# Designing a minibinder for a mycobacterial DUF4237 protein

The target is a DUF4237 domain-containing protein from Mycobacterium.

Target sequence: MLDEYEPRAGRTLQEFEWEFTIQGSSGETWWDWDGQAPNNGFLGEPLETNHFPSELRLDRLGSNAGGYLSPEGTPLAQRATPPGLATQYHVFEGTGRPIPLGKDNWVVQHGPAKEVFGQPGGGEQWIVLDQSTRRPVPVEELIKARLLKEIDRPE

Starting binder: MTKEELREELKEMREEGKDISKAILDSAPEKNEEAQDEFLELNHRLAELASEVRKSGSPELMEIARELKQEHFEDKQEAIKEGAWNQ

Backbone model:
Amino acid sequence: MLDEYEPRAGRTLQEFEWEFTIQGSSGETWWDWDGQAPNNGFLGEPLETNHFPSELRLDRLGSNAGGYLSPEGTPLAQRATPPGLATQYHVFEGTGRPIPLGKDNWVVQHGPAKEVFGQPGGGEQWIVLDQSTRRPVPVEELIKARLLKEIDRPE
Amino acid sequence: MTKEELREELKEMREEGKDISKAILDSAPEKNEEAQDEFLELNHRLAELASEVRKSGSPELMEIARELKQEHFEDKQEAIKEGAWNQ
């Protein structure tokens, strides 16, 4: 997963920050998500479905408060994720269950990631889009809705 | 790209951004998804231009582009304070 990953994509730290961040009013640095990841990071139109297939293994570097998933082991350079020091790694499996009644605004989307933050993209990404907010649903909510189950690591 | 060409393009983009923000405000409190999508596409076009400017290696062009990118962000924040994107 990490062997081909260059976090700043060949830029110095100063070049990377110049190109991919903006400065907030309190001096904090923010990722330029609006400029880098239109269409929630998809390259083109994603495929849509109402479930994660049974036995589909997906992983995520980051907490379950985020909503982006990739097939287990997808290289970081192929994902629509900025470089950073993720301290959590989670693996999930699809349940095959449809989006539950009462979540009519949700749709499962998947397809290749575009180039983001200088990384080439091209890896498959999966989200659930909440069409009312136009934002990804956090993975923790997908687990509560039984669309995914988290896989325990007995290590 | 010349300094004059960059300034003209950035001026046009900033005016475009203000026009889109006005459309969003005029629709409030109703969500204007089309205008919101146009704004995000403008942000992407700005990011592509910034990438080209960085590759040019010109400190002068980079300073101009960074200032506009920041001004564009501040224009959006001002529109939010006026009620845009509050749907």
């Amino acid at each position: 997963m990490l062997d081909e990953y260059e976090p700043r994509a060949g830029r110095t730290l100063q070049e990377f920050e110049w190109e991919f961040t903006i400065q907030g009013s309190s001096g904090e640095t923010w990722w330029d998500w609006d400029g880098q990841a239109p269409n929630n990071g998809f390259l083109g139109e994603p495929l849509e479905t109402n479930h994660f297939p049974s036995e589909l293994r997906l992983d995520r570097l980051g907490s379950n408060a985020g909503g982006y998933l990739s097939p287990e082991g997808t290289p970081l350079a192929q994902r629509a994720t900025p470089p950073g020091l993720a301290t959590q790694y989670h693996v999930f499996e699809g349940t095959g269950r449809p989006i539950p009644l009462g979540k009519d605004n949700w749709v499962v989307q998947h397809g290749p990631a575009k180039e983001v933050f200088g990384q080439p993209g091209g890896g498959e990404q999966w989200i659930v889009l909440d069409q009312s907010t136009r934002r990804p649903v956090p993975v923790e909510e997908l687990i509560k809705a039984r669309l995914l189950k988290e896989i325990d690591r007995p290590e | 790209m010349t300094k004059e060409e960059l300034r003209e393009e950035l001026k046009e983009m900033r005016e475009e951004g203000k026009d889109i923000s006005k459309a969003i405000l005029d629709s409030a409190p109703e969500k204007n998804e089309e205008a919101q999508d146009e704004f995000l596409e403008l942000n992407h076009r700005l990011a592509e231009l910034a990438s080209e400017v960085r590759k040019s290696g010109s400190p002068e062009l980079m300073e101009i582009a960074r200032e506009l990118k920041q001004e564009h962000f501040e224009d959006k924040q001002e529109a939010i304070k006026e009620g845009a994107w509050n749907q």

Every structure and every effect on binding described here comes from computation rather than experiment.

## Round 1

Problem: Binder loop residue S27 makes no lasting target contact, while R66, in helix 3, rests on target W18 and hydrogen-bonds to the W18 and T21 backbone. What does S27A/R66K do?

Solution: It is predicted to bind far better and becomes the incumbent. K66 still rests on W18, A27 touches nothing, and binder K69 gains a bond to W18's backbone. Other hydrogen bonds disappear, so the contacts leave the gain unexplained.

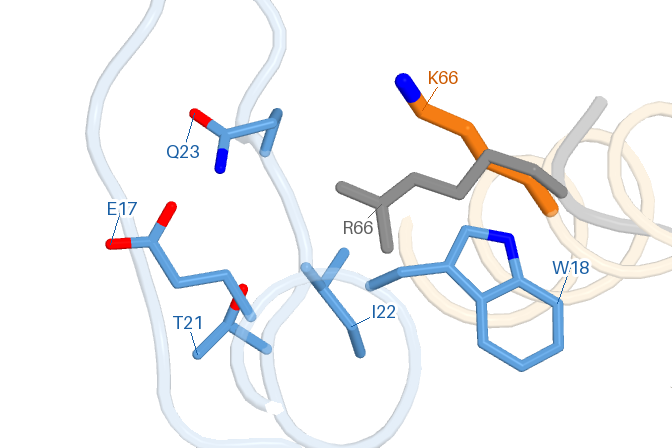
R66K near target W18 and T21, with the old side chain gray, the new one orange and target residues blue. The close-ups each come from a single predicted structure, whose polar contacts are dashed; the discussion ignores those that don't recur across predictions.

## Round 2

Problem: In binder helix 3, M62 lies against target W18, bonding to it through the backbone, and Q70 touches target Q23. How does M62F/Q70M fare?

Solution: It ranks far lower, with no reliable binding arrangement. Phenylalanine may crowd W18, or methionine may suit the polar Q23 poorly.

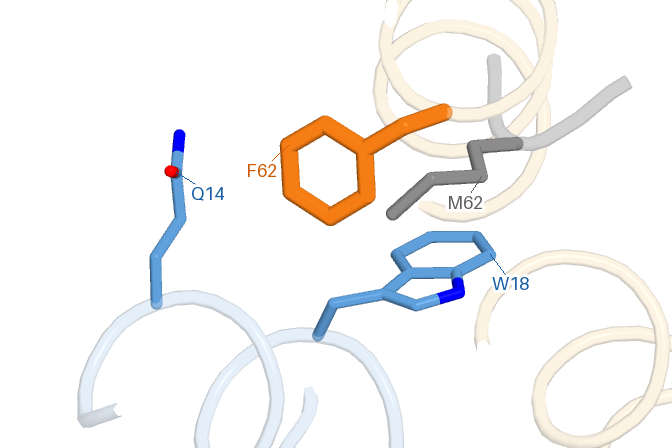
M62F beside target Q14 and W18.

## Round 3

Problem: H44, in binder helix 2, hydrogen-bonds to the backbone of target G35 and touches P38. Binder Q70 meets target Q23. What follows from H44K/Q70K?

Solution: Predicted binding falls sharply, and the binder's placement becomes uncertain. K44 might repel nearby target K114, though Q70K could also be responsible.

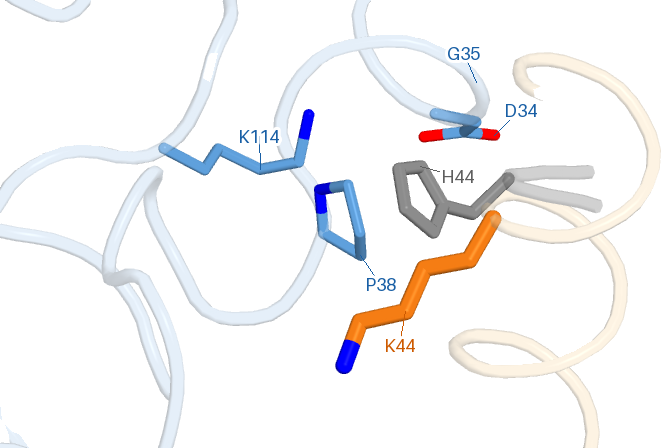
H44K on the incumbent's pose, near target G35, P38 and K114.

## Round 4

Problem: In binder helix 2, N43 contacts target D34 and V53 contacts target W18. What happens with N43Y/V53W?

Solution: This is a much poorer predicted binder. Y43 hydrogen-bonds to target D32 and touches D34 and G35, but W53 loses W18, as do the backbone bonds involving binder M62 and K69. The added bulk probably disturbs the fit around W18.

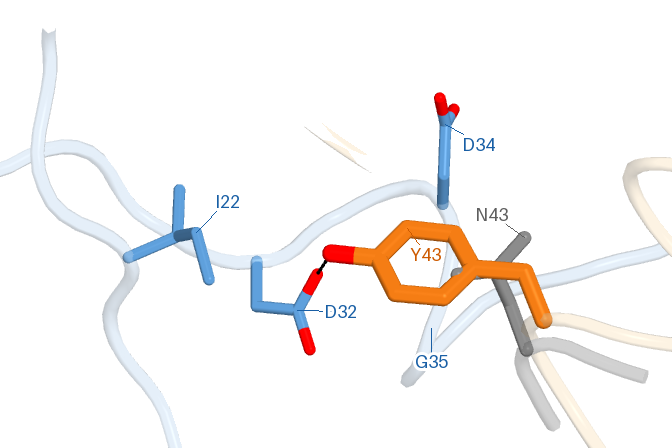
N43Y among target D32, D34 and G35.

## Round 5

Problem: Binder D37, in helix 2, forms a salt bridge with target R134, and binder K76, in helix 3, forms one with target D34. How does D37L/K76A compare?

Solution: It is predicted to bind far worse, and no dependable complex emerges. Neither new side chain can pair with a charge, which plausibly accounts for the decline.

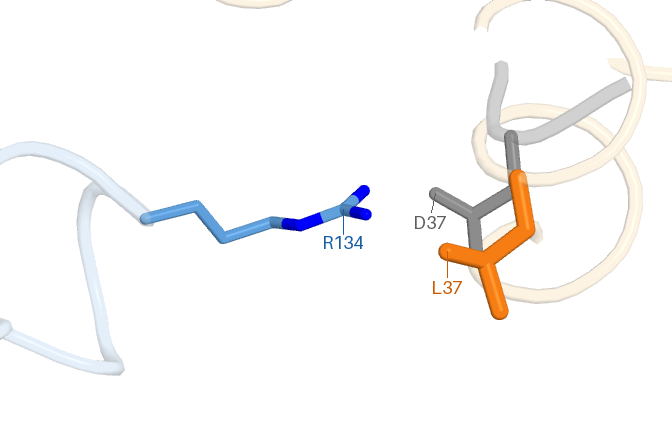
D37L on the incumbent's pose, beside target R134.

## Round 6

Problem: Binder H44 meets target G35 and P38, and binder K66 rests on target W18. What is the effect of H44E/K66R?

Solution: The ranking hardly moves, and the incumbent stays. E44 loses the G35 bond but keeps P38 and pairs with target K114, perhaps an even trade. R66 bonds to the backbone of target E17, W18 and T21.

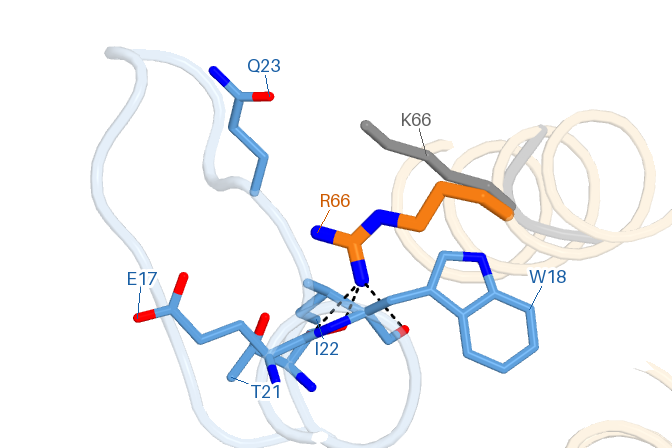
K66R near target E17, W18 and T21.

## Round 7

Problem: Binder D37 pairs with target R134, and L40, further along helix 2, leans on target D34. Where does D37R/L40G rank?

Solution: Far lower. R37 pairs with target E45 instead, G40 only grazes P38, and binder H44 loses its G35 bond. Glycine removes packing and tends to loosen helices, while arginine may be unwelcome beside R134.

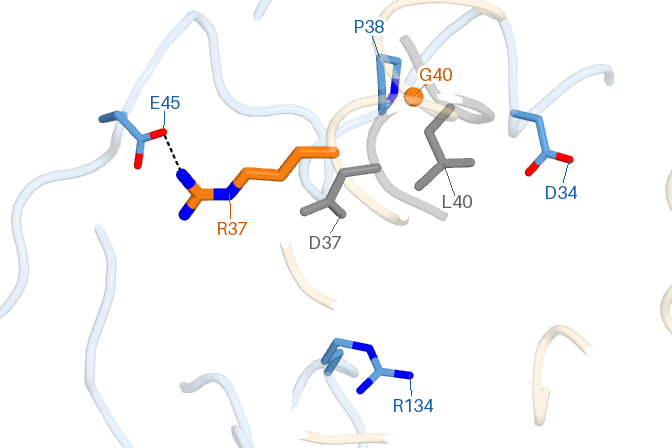
D37R/L40G with target D34, P38, E45 and R134.

## Round 8

Problem: Binder F73, in helix 3, sits against target I22, G24 and W30, while binder H44 meets G35 and P38. What does H44K/F73I do?

Solution: It is predicted to diminish binding greatly, leaving no trustworthy pose. Suspicion of K44 grows after round 3, but losing the flat ring at 73 may also matter.

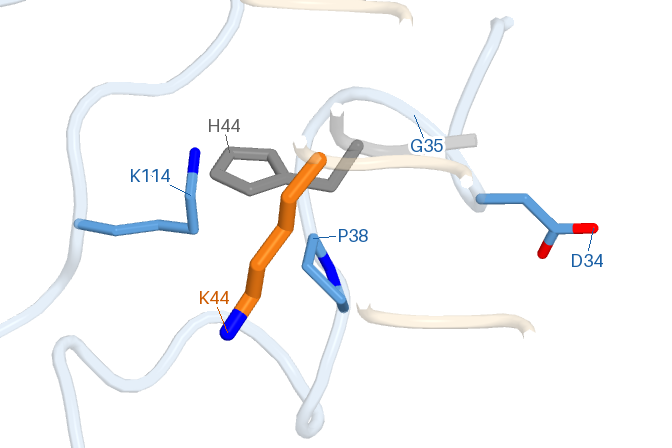
H44K on the incumbent's pose, near target D34, G35, P38 and K114.

## Round 9

Problem: R54, in binder helix 2, touches target E15, W18 and the like-charged R11, and forms a salt bridge with E19. Binder K66 also touches W18. How does R54H/K66E fare?

Solution: It ranks far below the incumbent, and the model cannot place it with confidence. Both substitutions remove positive charge near the target's acidic helix, a likely cost.

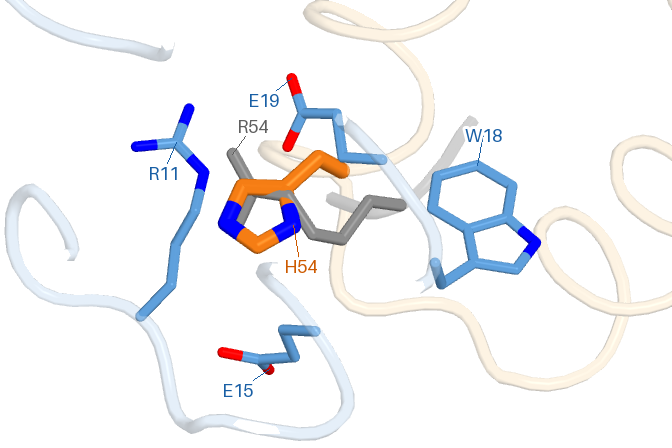
R54H on the incumbent's pose, near target R11, E15, W18 and E19.

## Round 10

Problem: Binder H44 bonds to target G35, and A47, a helical turn away, nestles against the same glycine. What comes of H44Q/A47G?

Solution: A much poorer predicted binder results. Q44 keeps only P38, G47 merely brushes G35 and Q36, and binder L40 loses D34. The snug fit here seems to slacken, without the compensating salt bridge of round 6.

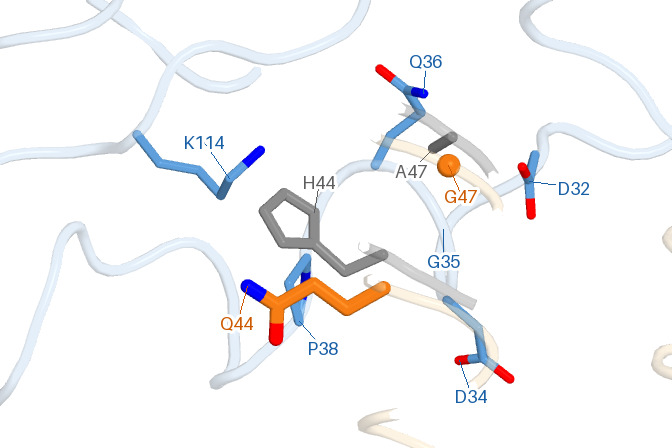
H44Q/A47G near target D34, G35, Q36 and P38.

## Round 11

Problem: Binder D37 pairs with target R134, and binder K66 rests on target W18. What about D37S/K66R?

Solution: Predicted binding is essentially unchanged, so the incumbent remains. S37 holds no contact, while R66 makes the same backbone bonds as in round 6. Either these offset the lost salt bridge or that bridge matters little.

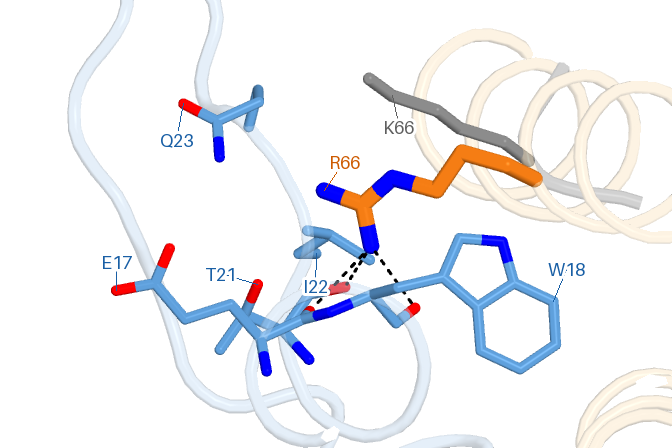
K66R beside target E17, W18 and T21.

## Round 12

Problem: Binder R54 pairs with target E19 beside W18, and binder F73 touches target I22, G24 and W30. How does R54W/F73Y compare?

Solution: It is predicted to bind far worse, with no convincing docked arrangement. As in round 9, losing the E19 salt bridge is a plausible cause, though tyrosine's hydroxyl may also fit badly.

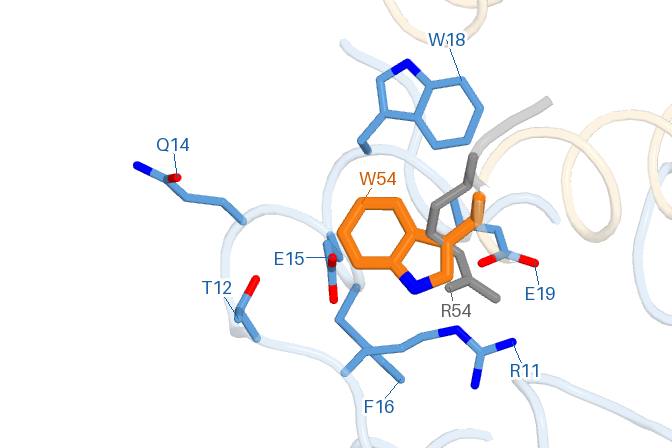
R54W on the incumbent's pose, near target R11, E15, W18 and E19.

## Round 13

Problem: E48, in binder helix 2, has no stable target partner, and binder F73 touches target I22, G24 and W30. What does E48K/F73H do?

Solution: It is predicted to boost binding and becomes the incumbent. K48 forms a salt bridge with target E115. H73 keeps only I22, which binder K69 and Q70 now also touch. The charge reversal is an attractive explanation, but neither substitution is tested alone.

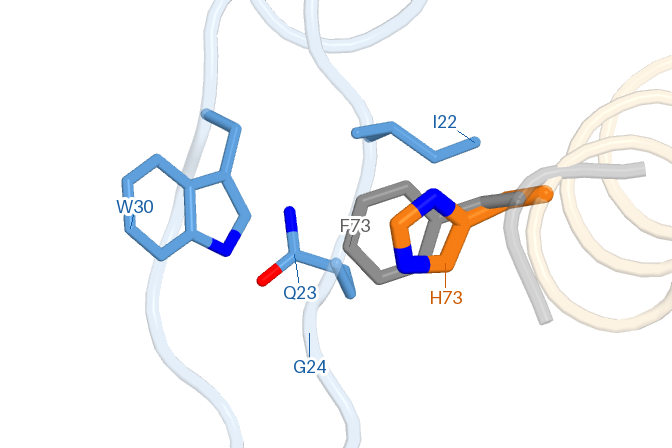
F73H near target I22, G24 and W30.

## Round 14

Problem: Neither binder K18, in helix 1, nor binder N32, in helix 2, has a lasting target contact. What is the effect of K18R/N32D?

Solution: It ranks about level with the incumbent, which is retained. Neither new residue engages the target, which probably explains the indifference.

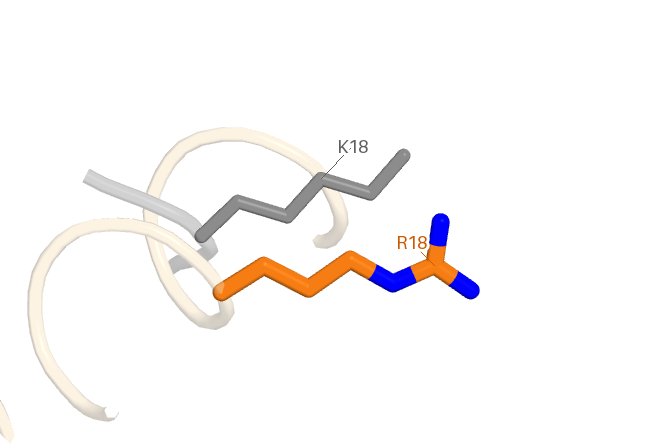
K18R, with no target residue close enough to draw.

## Round 15

Problem: Binder K69, in helix 3, hydrogen-bonds to the backbone of target W18 and E19 and touches I22 and D32. Binder D37 pairs with target R134. How does D37Q/K69A fare?

Solution: Predicted binding drops steeply, and the pose is unresolved. Since round 11 tolerates losing D37, the likelier cause is alanine's inability to reach K69's partners.

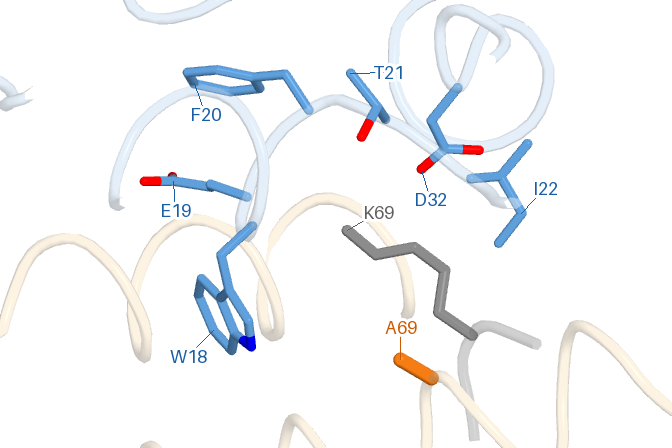
K69A on the incumbent's pose, near target W18, E19, I22 and D32.

## What the target wants

The best design carries S27A/E48K/R66K/F73H from rounds 1 and 13. It ranks far higher than the start, with a confidently predicted interface.

Final binder: MTKEELREELKEMREEGKDISKAILDAAPEKNEEAQDEFLELNHRLAKLASEVRKSGSPELMEIAKELKQEHHEDKQEAIKEGAWNQ

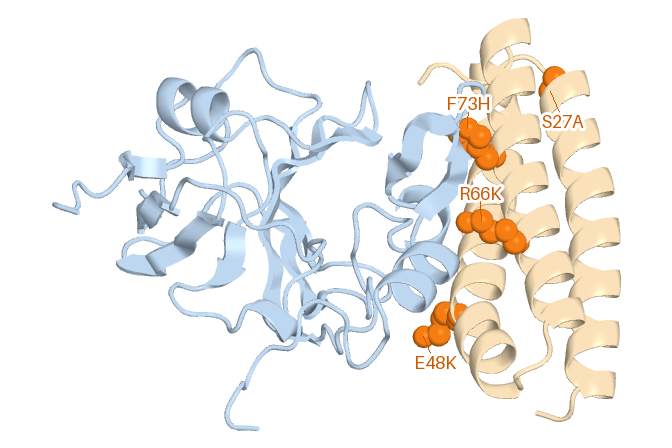
The final complex, with the target pale blue, the binder pale orange and the changed side chains as orange spheres.

Binder helices 2 and 3 carry the interface. Because substitutions come in pairs, preferences at single positions are inferences.

The predictions favor surrounding target W18 with binder A50, V53, M62 and a long basic residue at 66. They favor positive side chains facing target acids: R54 at E19, K69 near D32, K76 at D34 and probably K48 at E115. Binder L40, N43 and A47 supply close packing on target D34 and G35. Histidine or glutamate appears to suit position 44, histidine or phenylalanine suits 73 against target I22, and 37 tolerates aspartate or serine.

The predictions disfavor variants with larger aromatics around target W18, glycine at binder 40 or 47, lysine at 44, or loss of the positive charge at 54, 69 or 76.